# Side-chain swaps in a minibinder against a Brevibacillus lipoyl-binding domain

The site on this lipoyl-binding domain-containing protein from Brevibacillus poses a mixed chemical problem. Its strands and loops set nonpolar side chains, which favor burial, beside charged and hydroxyl groups, which are costly to remove from water without a partner.

Target sequence: MPIAVKVPKLGSSVKSGVLVRWLKEVGSFVAEGEAIAEIETEKITLDVEAPATGMIMIHYVSEEEIFSLDAVIALIEAV

Starting binder: SRLPLPKTPEERREYDQINLQRSRNALAELLAEREAAIRAGAAEGEVEEIDDIIDIVLRQIAKWQRELA

A model of the two together, with the target as the first chain:
């Protein structure tokens, strides 16, 4: 089952972020709650966690890329 | 060409220290926002939304403190 990875809501005034680094590569198996990306916003820098246990299938955002916090940043094929 | 994201271990440590301070500042702002919302009679769900963000910030502070210790 494909599951979209998104940055958690940080309030209405925070709209974009920079993907600082991917902590897990495409093809990696991850556990729910495991940190998979580091994101910098104007307010804070946070780790985004896997929303489900599964395999990371796609990175939609590249490292150092600025992206909308509404965006899906990765896809996990959940078990 | 741009002010870069951290590339070296020294730059990473400095970056993490700055982010720890940014998270502490964000926490202070969120706590003030929470108090103002309660004083203004905000609905329980509005306070919960602020609390969800506070939880994220607290987890980030704890992470940075462990990594920088």
């Amino acid at each position: 089952m494909p599951i979209a990875v998104k940055v958690p809501k940080l309030g209405s005034s925070v709209k974009s972020g920079v993907l600082v680094r991917w902590l897990k590569e495409v093809g990696s198996f991850v556990a729910e709650g495991e940190a998979i990306a580091e994101i910098e916003t104007e307010k804070i820098t946070l780790d985004v966690e896997a929303p489900a246990t599964g395999m990371i299938m796609i990175h939609y955002v590249s490292e150092e890329e600025i992206f909308s916090l509404d965006a899906v940043i990765a896809l996990i094929e959940a078990v | 060409s741009r002010l870069p994201l951290p590339k070296t271990p020294e730059e990473r440590r400095e970056y993490d220290q700055i982010n720890l301070q940014r998270s502490r500042n964000a926490l202070a702002e969120l706590l003030a926002e929470r108090e103002a919302a309660i004083r203004a009679g905000a609905a329980e769900g509005e306070v919960e939304e602020i609390d969800d963000i506070i939880d994220i910030v607290l987890r980030q502070i704890a992470k940075w403190q462990r990594e920088l210790a």

All structures and binding outcomes here are computed predictions, with no measurement behind them.

The binder meets the target through an N-terminal loop and two helices. Each trial alters the running best, initially the starting binder, and is compared with it. Swaps carry forward only when the prediction improves.

## Hydrogen bonds along the target's strand and loop

Trial 1 makes Asn19Thr in helix 1, where the asparagine rests against target Thr45 and hydrogen-bonds to it. Predicted binding is reduced. Thr19 keeps the packing but loses the bond, while binder Tyr15 and Trp64 lose packing with target Glu40 and Thr45, respectively. The shorter side chain probably cannot reach as the amide does.

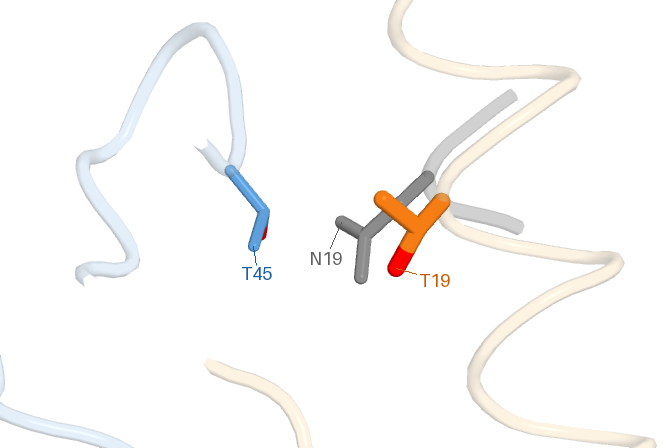
Asn19Thr beside target Thr45, with the old side chain gray, the new one orange and target residues blue. These views use one predicted model apiece and draw its polar contacts as dashes; a bond that most other predictions lack is treated as absent in the text.

Trial 2 combines Arg2His, at a loop position without a steady partner, with Gln60Met in helix 2, where glutamine touches target Leu46 and hydrogen-bonds to the Asp47 backbone. The pair comes out ahead in the prediction and becomes the running best. His2 meets target Val18, Met60 lies against Leu46 and Asp47, and binder Ile56 also reaches Leu46. Added nonpolar contact may outweigh losing both the hydrogen bond and binder Arg22's salt bridge to target Glu40, though neither swap can be credited alone.

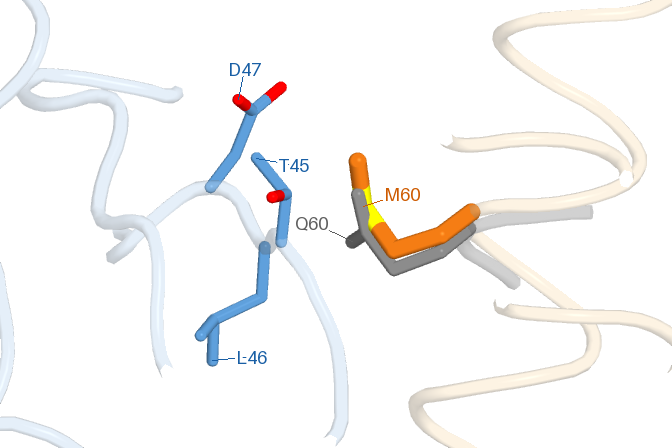
Gln60Met with target Thr45, Leu46 and Asp47.

Trial 3 tests Arg22Lys in helix 1, where arginine hydrogen-bonds to target Thr45 and the backbone of Thr41 and Glu42. Predicted binding is essentially unchanged. Lys22 only grazes target residues Glu40 to Lys43, while binder His2 gains contact with Glu40. The arginine's hydrogen bonds appear to offer little net advantage.

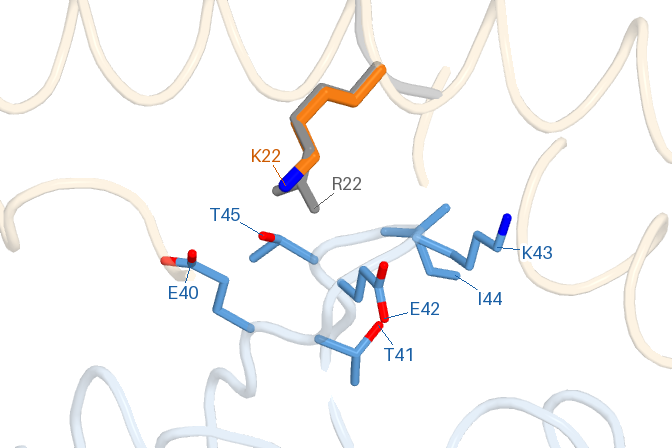
Arg22Lys with the target stretch from Glu40 to Thr45.

## The binder's N-terminal loop and helix 1

Trial 4 pairs Leu3Tyr with Ala26Gln. Loop residue Leu3 touches target Glu40 and bonds to it through its own backbone, while Ala26 in helix 1 just brushes target Ile44. Computed binding goes down. The binder shifts, with the Tyr3 backbone bonding to target Arg21 and Gln26 touching Ile44 and bonding to Thr45. Binder Leu5 leaves target Val18, Val20 and Glu64 for Arg21, a loss of packing that the new polar contacts may not repay.

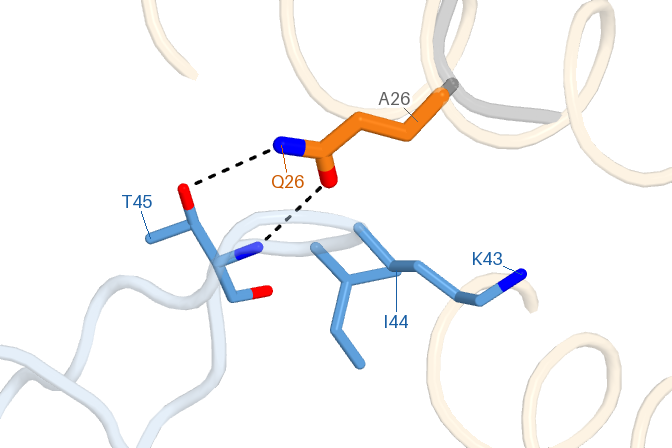
Ala26Gln near target Lys43, Ile44 and Thr45, with the old binder laid onto the new pose.

Trial 5 introduces His2Lys and Leu5Tyr in the loop. Both old residues touch target Val18, and leucine also covers Val20 and Glu64. The predicted effect is negative. Lys2 finds no steady partner, Tyr5 sits on target Val20 and Arg21, and several salt bridges rearrange. Uncovering Val18 is a plausible cost, to which either swap could contribute.

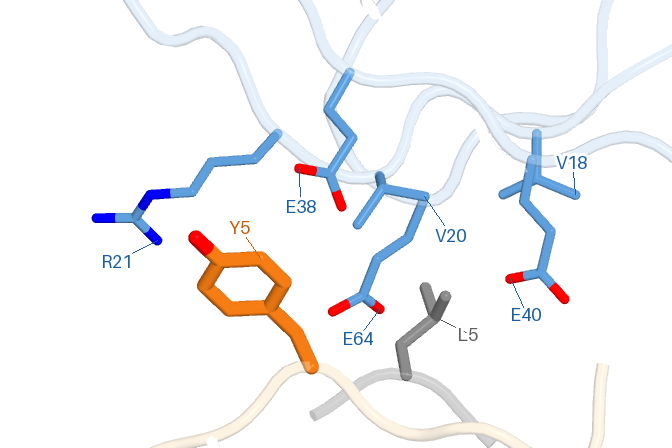
Leu5Tyr among target Val18, Val20, Arg21, Glu38, Glu40 and Glu64.

## The two helices and the surface around target Ile44

Trial 6 makes Val57Ile at a helix 2 position that rests on target Ile44. Computed binding stays about level. Ile57 touches the same residue, so its extra carbon seems to add little.

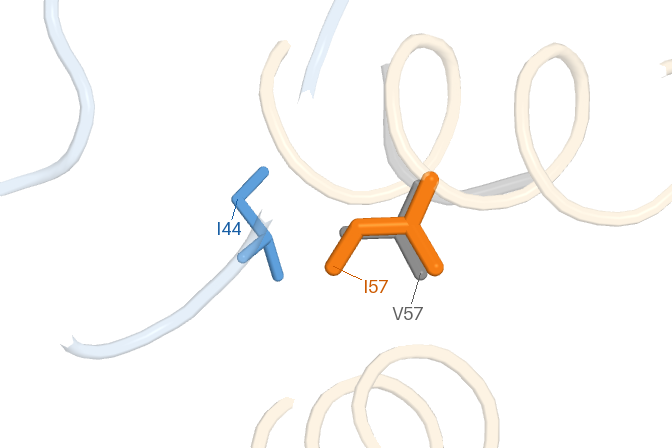
Val57Ile beside target Ile44.

Trial 7 combines Arg22Phe and Lys63Tyr. Arg22 hydrogen-bonds to target Thr41, Glu42 and Thr45, while Lys63 in helix 2 lies against target Asp47 and forms a salt bridge with it. The variant comes out far behind in the prediction. It cannot be placed reliably on the target, so its contacts are unknown. Replacing two flexible cations with rings probably suits this acidic surface poorly.

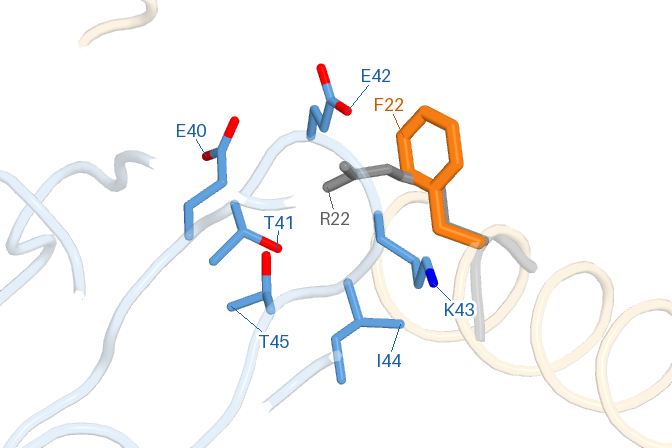
Arg22Phe near target Glu40 to Thr45, with the variant laid onto the earlier design's pose.

Trial 8 makes Ile56Glu and Val57Leu in helix 2, where isoleucine contacts target Pro8 and Leu46 and valine contacts Ile44. Predicted binding is sharply reduced, and no dependable arrangement of the complex emerges. A carboxylate facing nonpolar residues is a likely cause, although leucine's different branching may also matter.

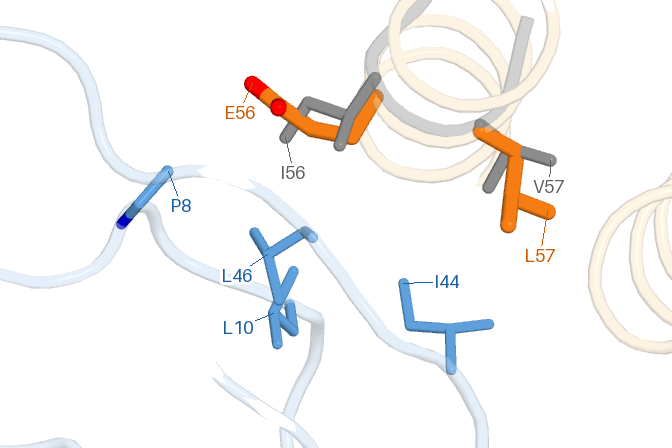
Ile56Glu and Val57Leu with target Pro8, Leu10, Ile44 and Leu46.

Trial 9 tests Glu11Gln at a helix 1 position with no lasting target contact. The predicted effect is roughly neutral. Glutamine makes no such contact either, suggesting that this charge is too remote to matter.

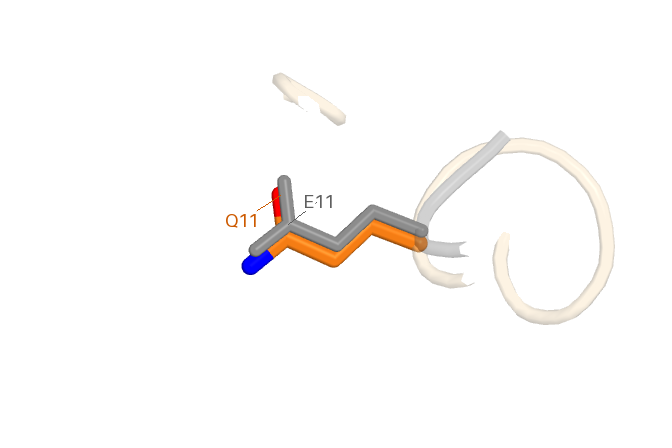
Glu11Gln, with no target residue close enough to be drawn.

Trial 10 makes Ala26Phe, where alanine scarcely reaches target Ile44. Computed binding goes up, and the variant becomes the running best. Phe26 lies against target Lys43 and Ile44; binder Met60 also gains Ile44, while Ile56 loses target Leu46. The ring probably fills space left open by alanine, covering the isoleucine and the lysine's hydrocarbon stem.

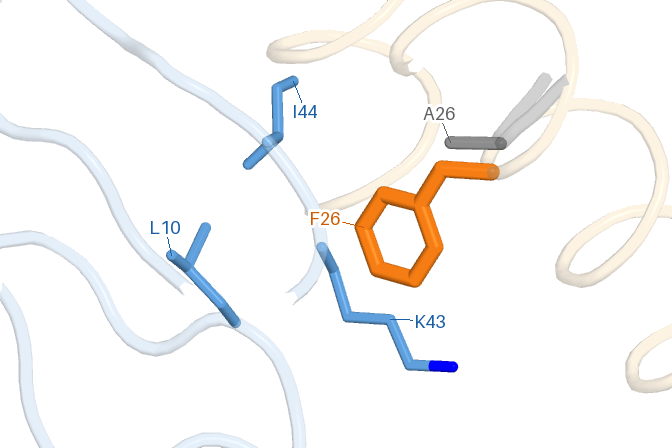
Ala26Phe with target Leu10, Lys43 and Ile44.

Trial 11 joins Gln17Arg in helix 1 with Ala43Pro in a binder loop; neither old residue steadily touches the target. Predicted binding is about the same. The new residues also stay clear of it, which probably explains the indifference.

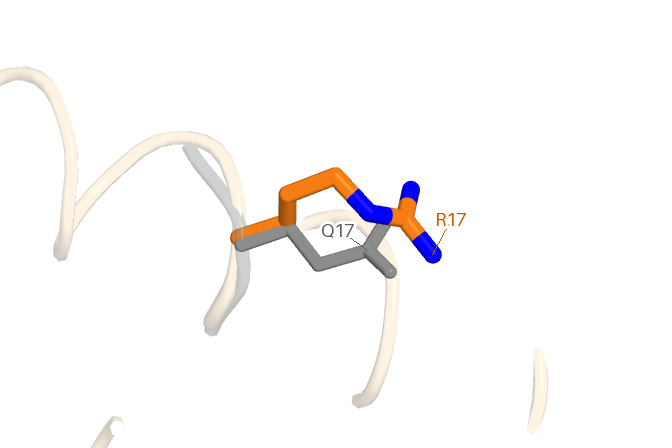
Gln17Arg, with no target residue near enough to show.

## Charges facing target Asp47 and Glu38

Trial 12 makes Lys63Ala, removing the side chain that packs and pairs its charge with target Asp47. The predicted effect is strongly negative. Ala63 has no steady contact with the target. This lone swap suggests that the lysine's charge, its reach or both are important, and their loss may also have contributed in trial 7.

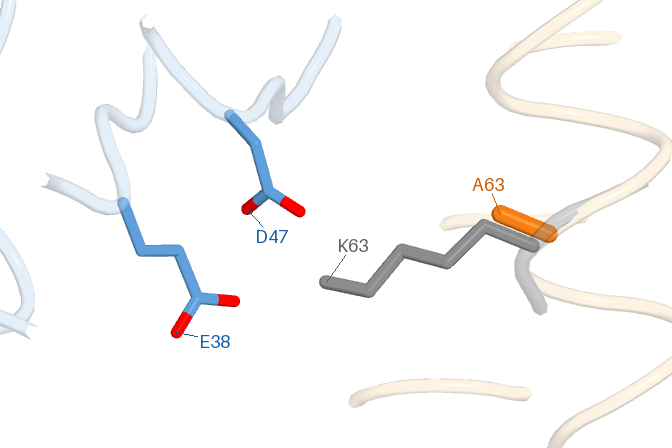
Lys63Ala with target Glu38 and Asp47.

Trial 13 combines Asp16Tyr and Arg22Lys in helix 1. Asp16 sits near the like charge of target Glu38, and Arg22 bonds to target Thr41, Glu42 and Thr45 while touching Ile44. Predicted binding is improved, and both swaps enter the running best.

Tyr16 has no steady partner, but Lys22 forms a salt bridge with target Glu40, bonds to the Thr41 backbone and lies along Lys43 and Ile44. Target Glu38 gains a hydrogen bond from binder Tyr15 and loses its salt bridge with binder Arg12, which also ceases to crowd the positive target Arg21. Since Arg22Lys alone is neutral in trial 3, relief of charge repulsion is a plausible reason, although the lysine may behave differently with Phe26 now beside it.

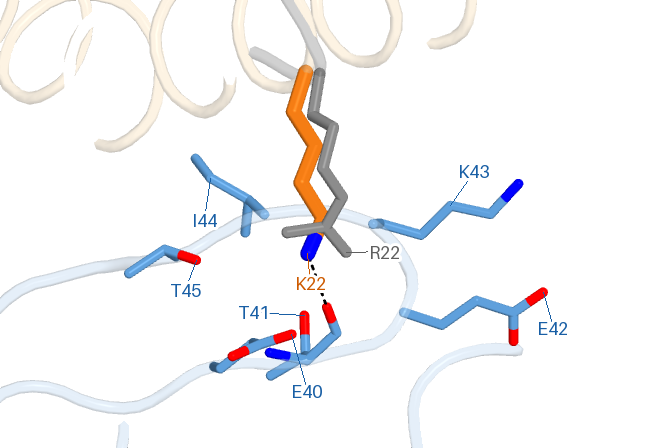
Arg22Lys alongside target Glu40 to Thr45.

## Packing around target Leu10, Ile44 and Leu46

Trial 14 introduces Phe26Asn and Met60Tyr. Phenylalanine covers target Lys43 and Ile44, and methionine covers Ile44 and Leu46. Computed binding goes down steeply, leaving no trustworthy placement of the binder. A small amide and a rigid phenol may fit this nonpolar patch poorly, but their effects cannot be separated.

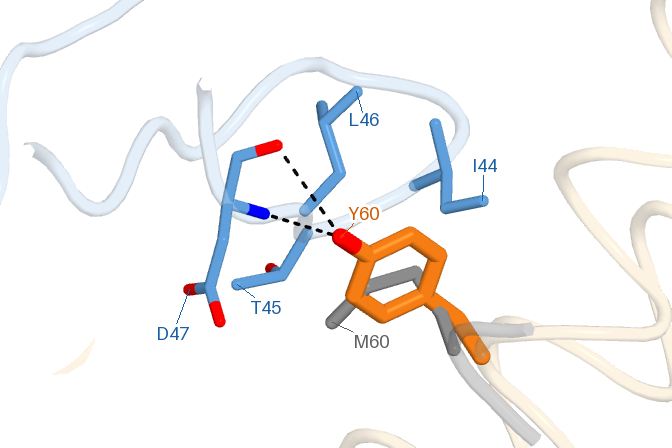
Met60Tyr with target Ile44, Thr45, Leu46 and Asp47.

Trial 15 pairs His2Asn with Ile53Lys. His2 now touches target Val18 and Glu64, and Ile53 in helix 2 meets target Leu10. The pair comes out behind in the prediction. Asn2 holds neither contact, while Lys53 still reaches Leu10. The cost could lie in lost loop packing, a charge beside leucine, or both.

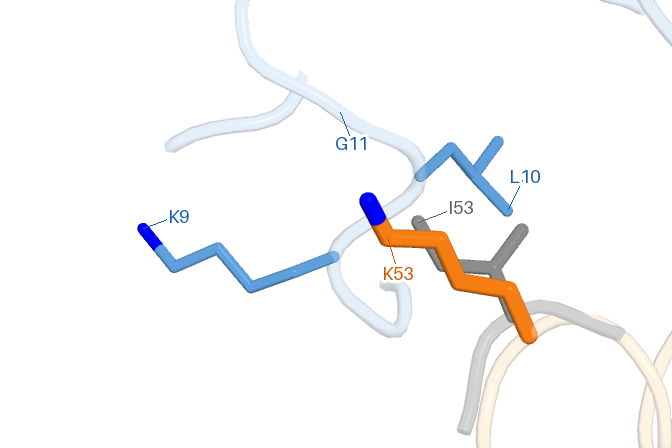
Ile53Lys with target Lys9, Leu10 and Gly11.

Trial 16 makes Phe26Ala, taking away the ring that lies on target Lys43 and Ile44. Predicted binding is greatly reduced. Ala26 only skims Lys43. Together with trial 10, this supports the inference that nonpolar bulk is valuable here.

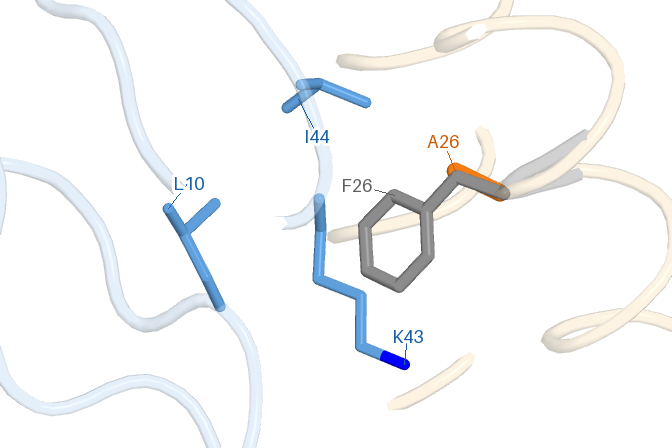
Phe26Ala with target Leu10, Lys43 and Ile44.

Trial 17 combines Met60Gln and Trp64Tyr in helix 2, where methionine contacts target Ile44 and Leu46 and tryptophan rests on Thr45. The predicted effect is negative and large. Gln60 keeps the same neighbors, and Tyr64 exchanges packing for a hydrogen bond to the target Thr45 backbone. Binder Tyr15 and Lys63 lose packing with target Glu38 and Asp47, respectively. A polar amide and a smaller ring probably cover this strand less effectively, though neither swap is isolated.

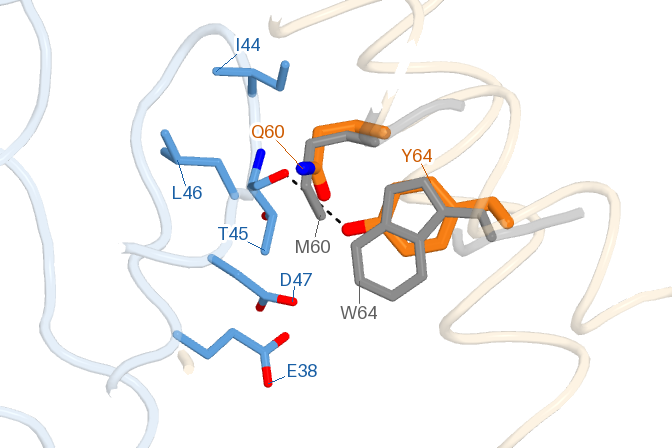
Met60Gln and Trp64Tyr with target Glu38 and Ile44 to Asp47.

## The interface as a whole

The best design overall comes from trial 13. It carries Arg2His, Asp16Tyr, Arg22Lys, Ala26Phe and Gln60Met, comes out far ahead of the start in the prediction, and has a confidently modelled interface.

Final binder: SHLPLPKTPEERREYYQINLQKSRNFLAELLAEREAAIRAGAAEGEVEEIDDIIDIVLRMIAKWQRELA

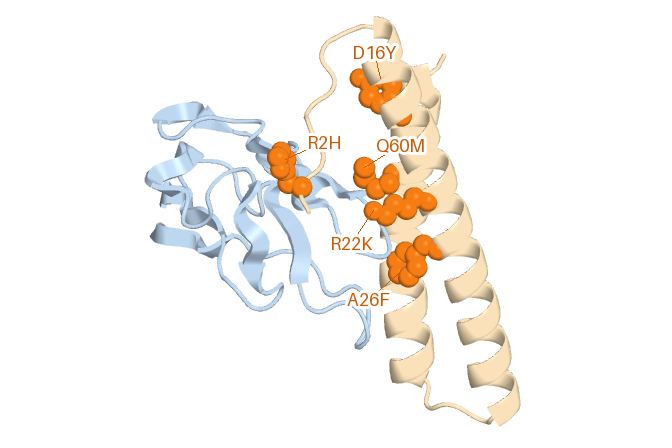
The final complex, with the target pale blue, the binder pale orange and side chains that differ from the start as orange spheres.

The predictions favor nonpolar cover for the target's Pro8, Leu10, Ile44 and Leu46, supplied by binder Phe26, Ile53, Ile56, Val57 and Met60, with Trp64 on neighboring target Thr45. The evidence is clearest for a large hydrophobic side chain at position 26, while position 57 accepts valine or isoleucine. Support for the others, and for His2 against target Val18, comes from paired swaps.

Around that patch, the predictions favor well-placed polar partners, above all lysine at binder position 63 for target Asp47 and asparagine at 19 for target Thr45. Lysine or arginine suits position 22, near target Glu40. Binder Tyr15 and Glu29 also pair with target Glu38 and Lys43, respectively, although neither is varied.

The predictions argue against removing the positive charges at 22 and 63, shrinking Phe26, placing polar or charged groups on the nonpolar patch and, more tentatively, leaving an acid at position 16 beside target Glu38. Variants that gain hydrogen bonds while giving up established packing fare worse, and swaps away from the interface make little predicted difference.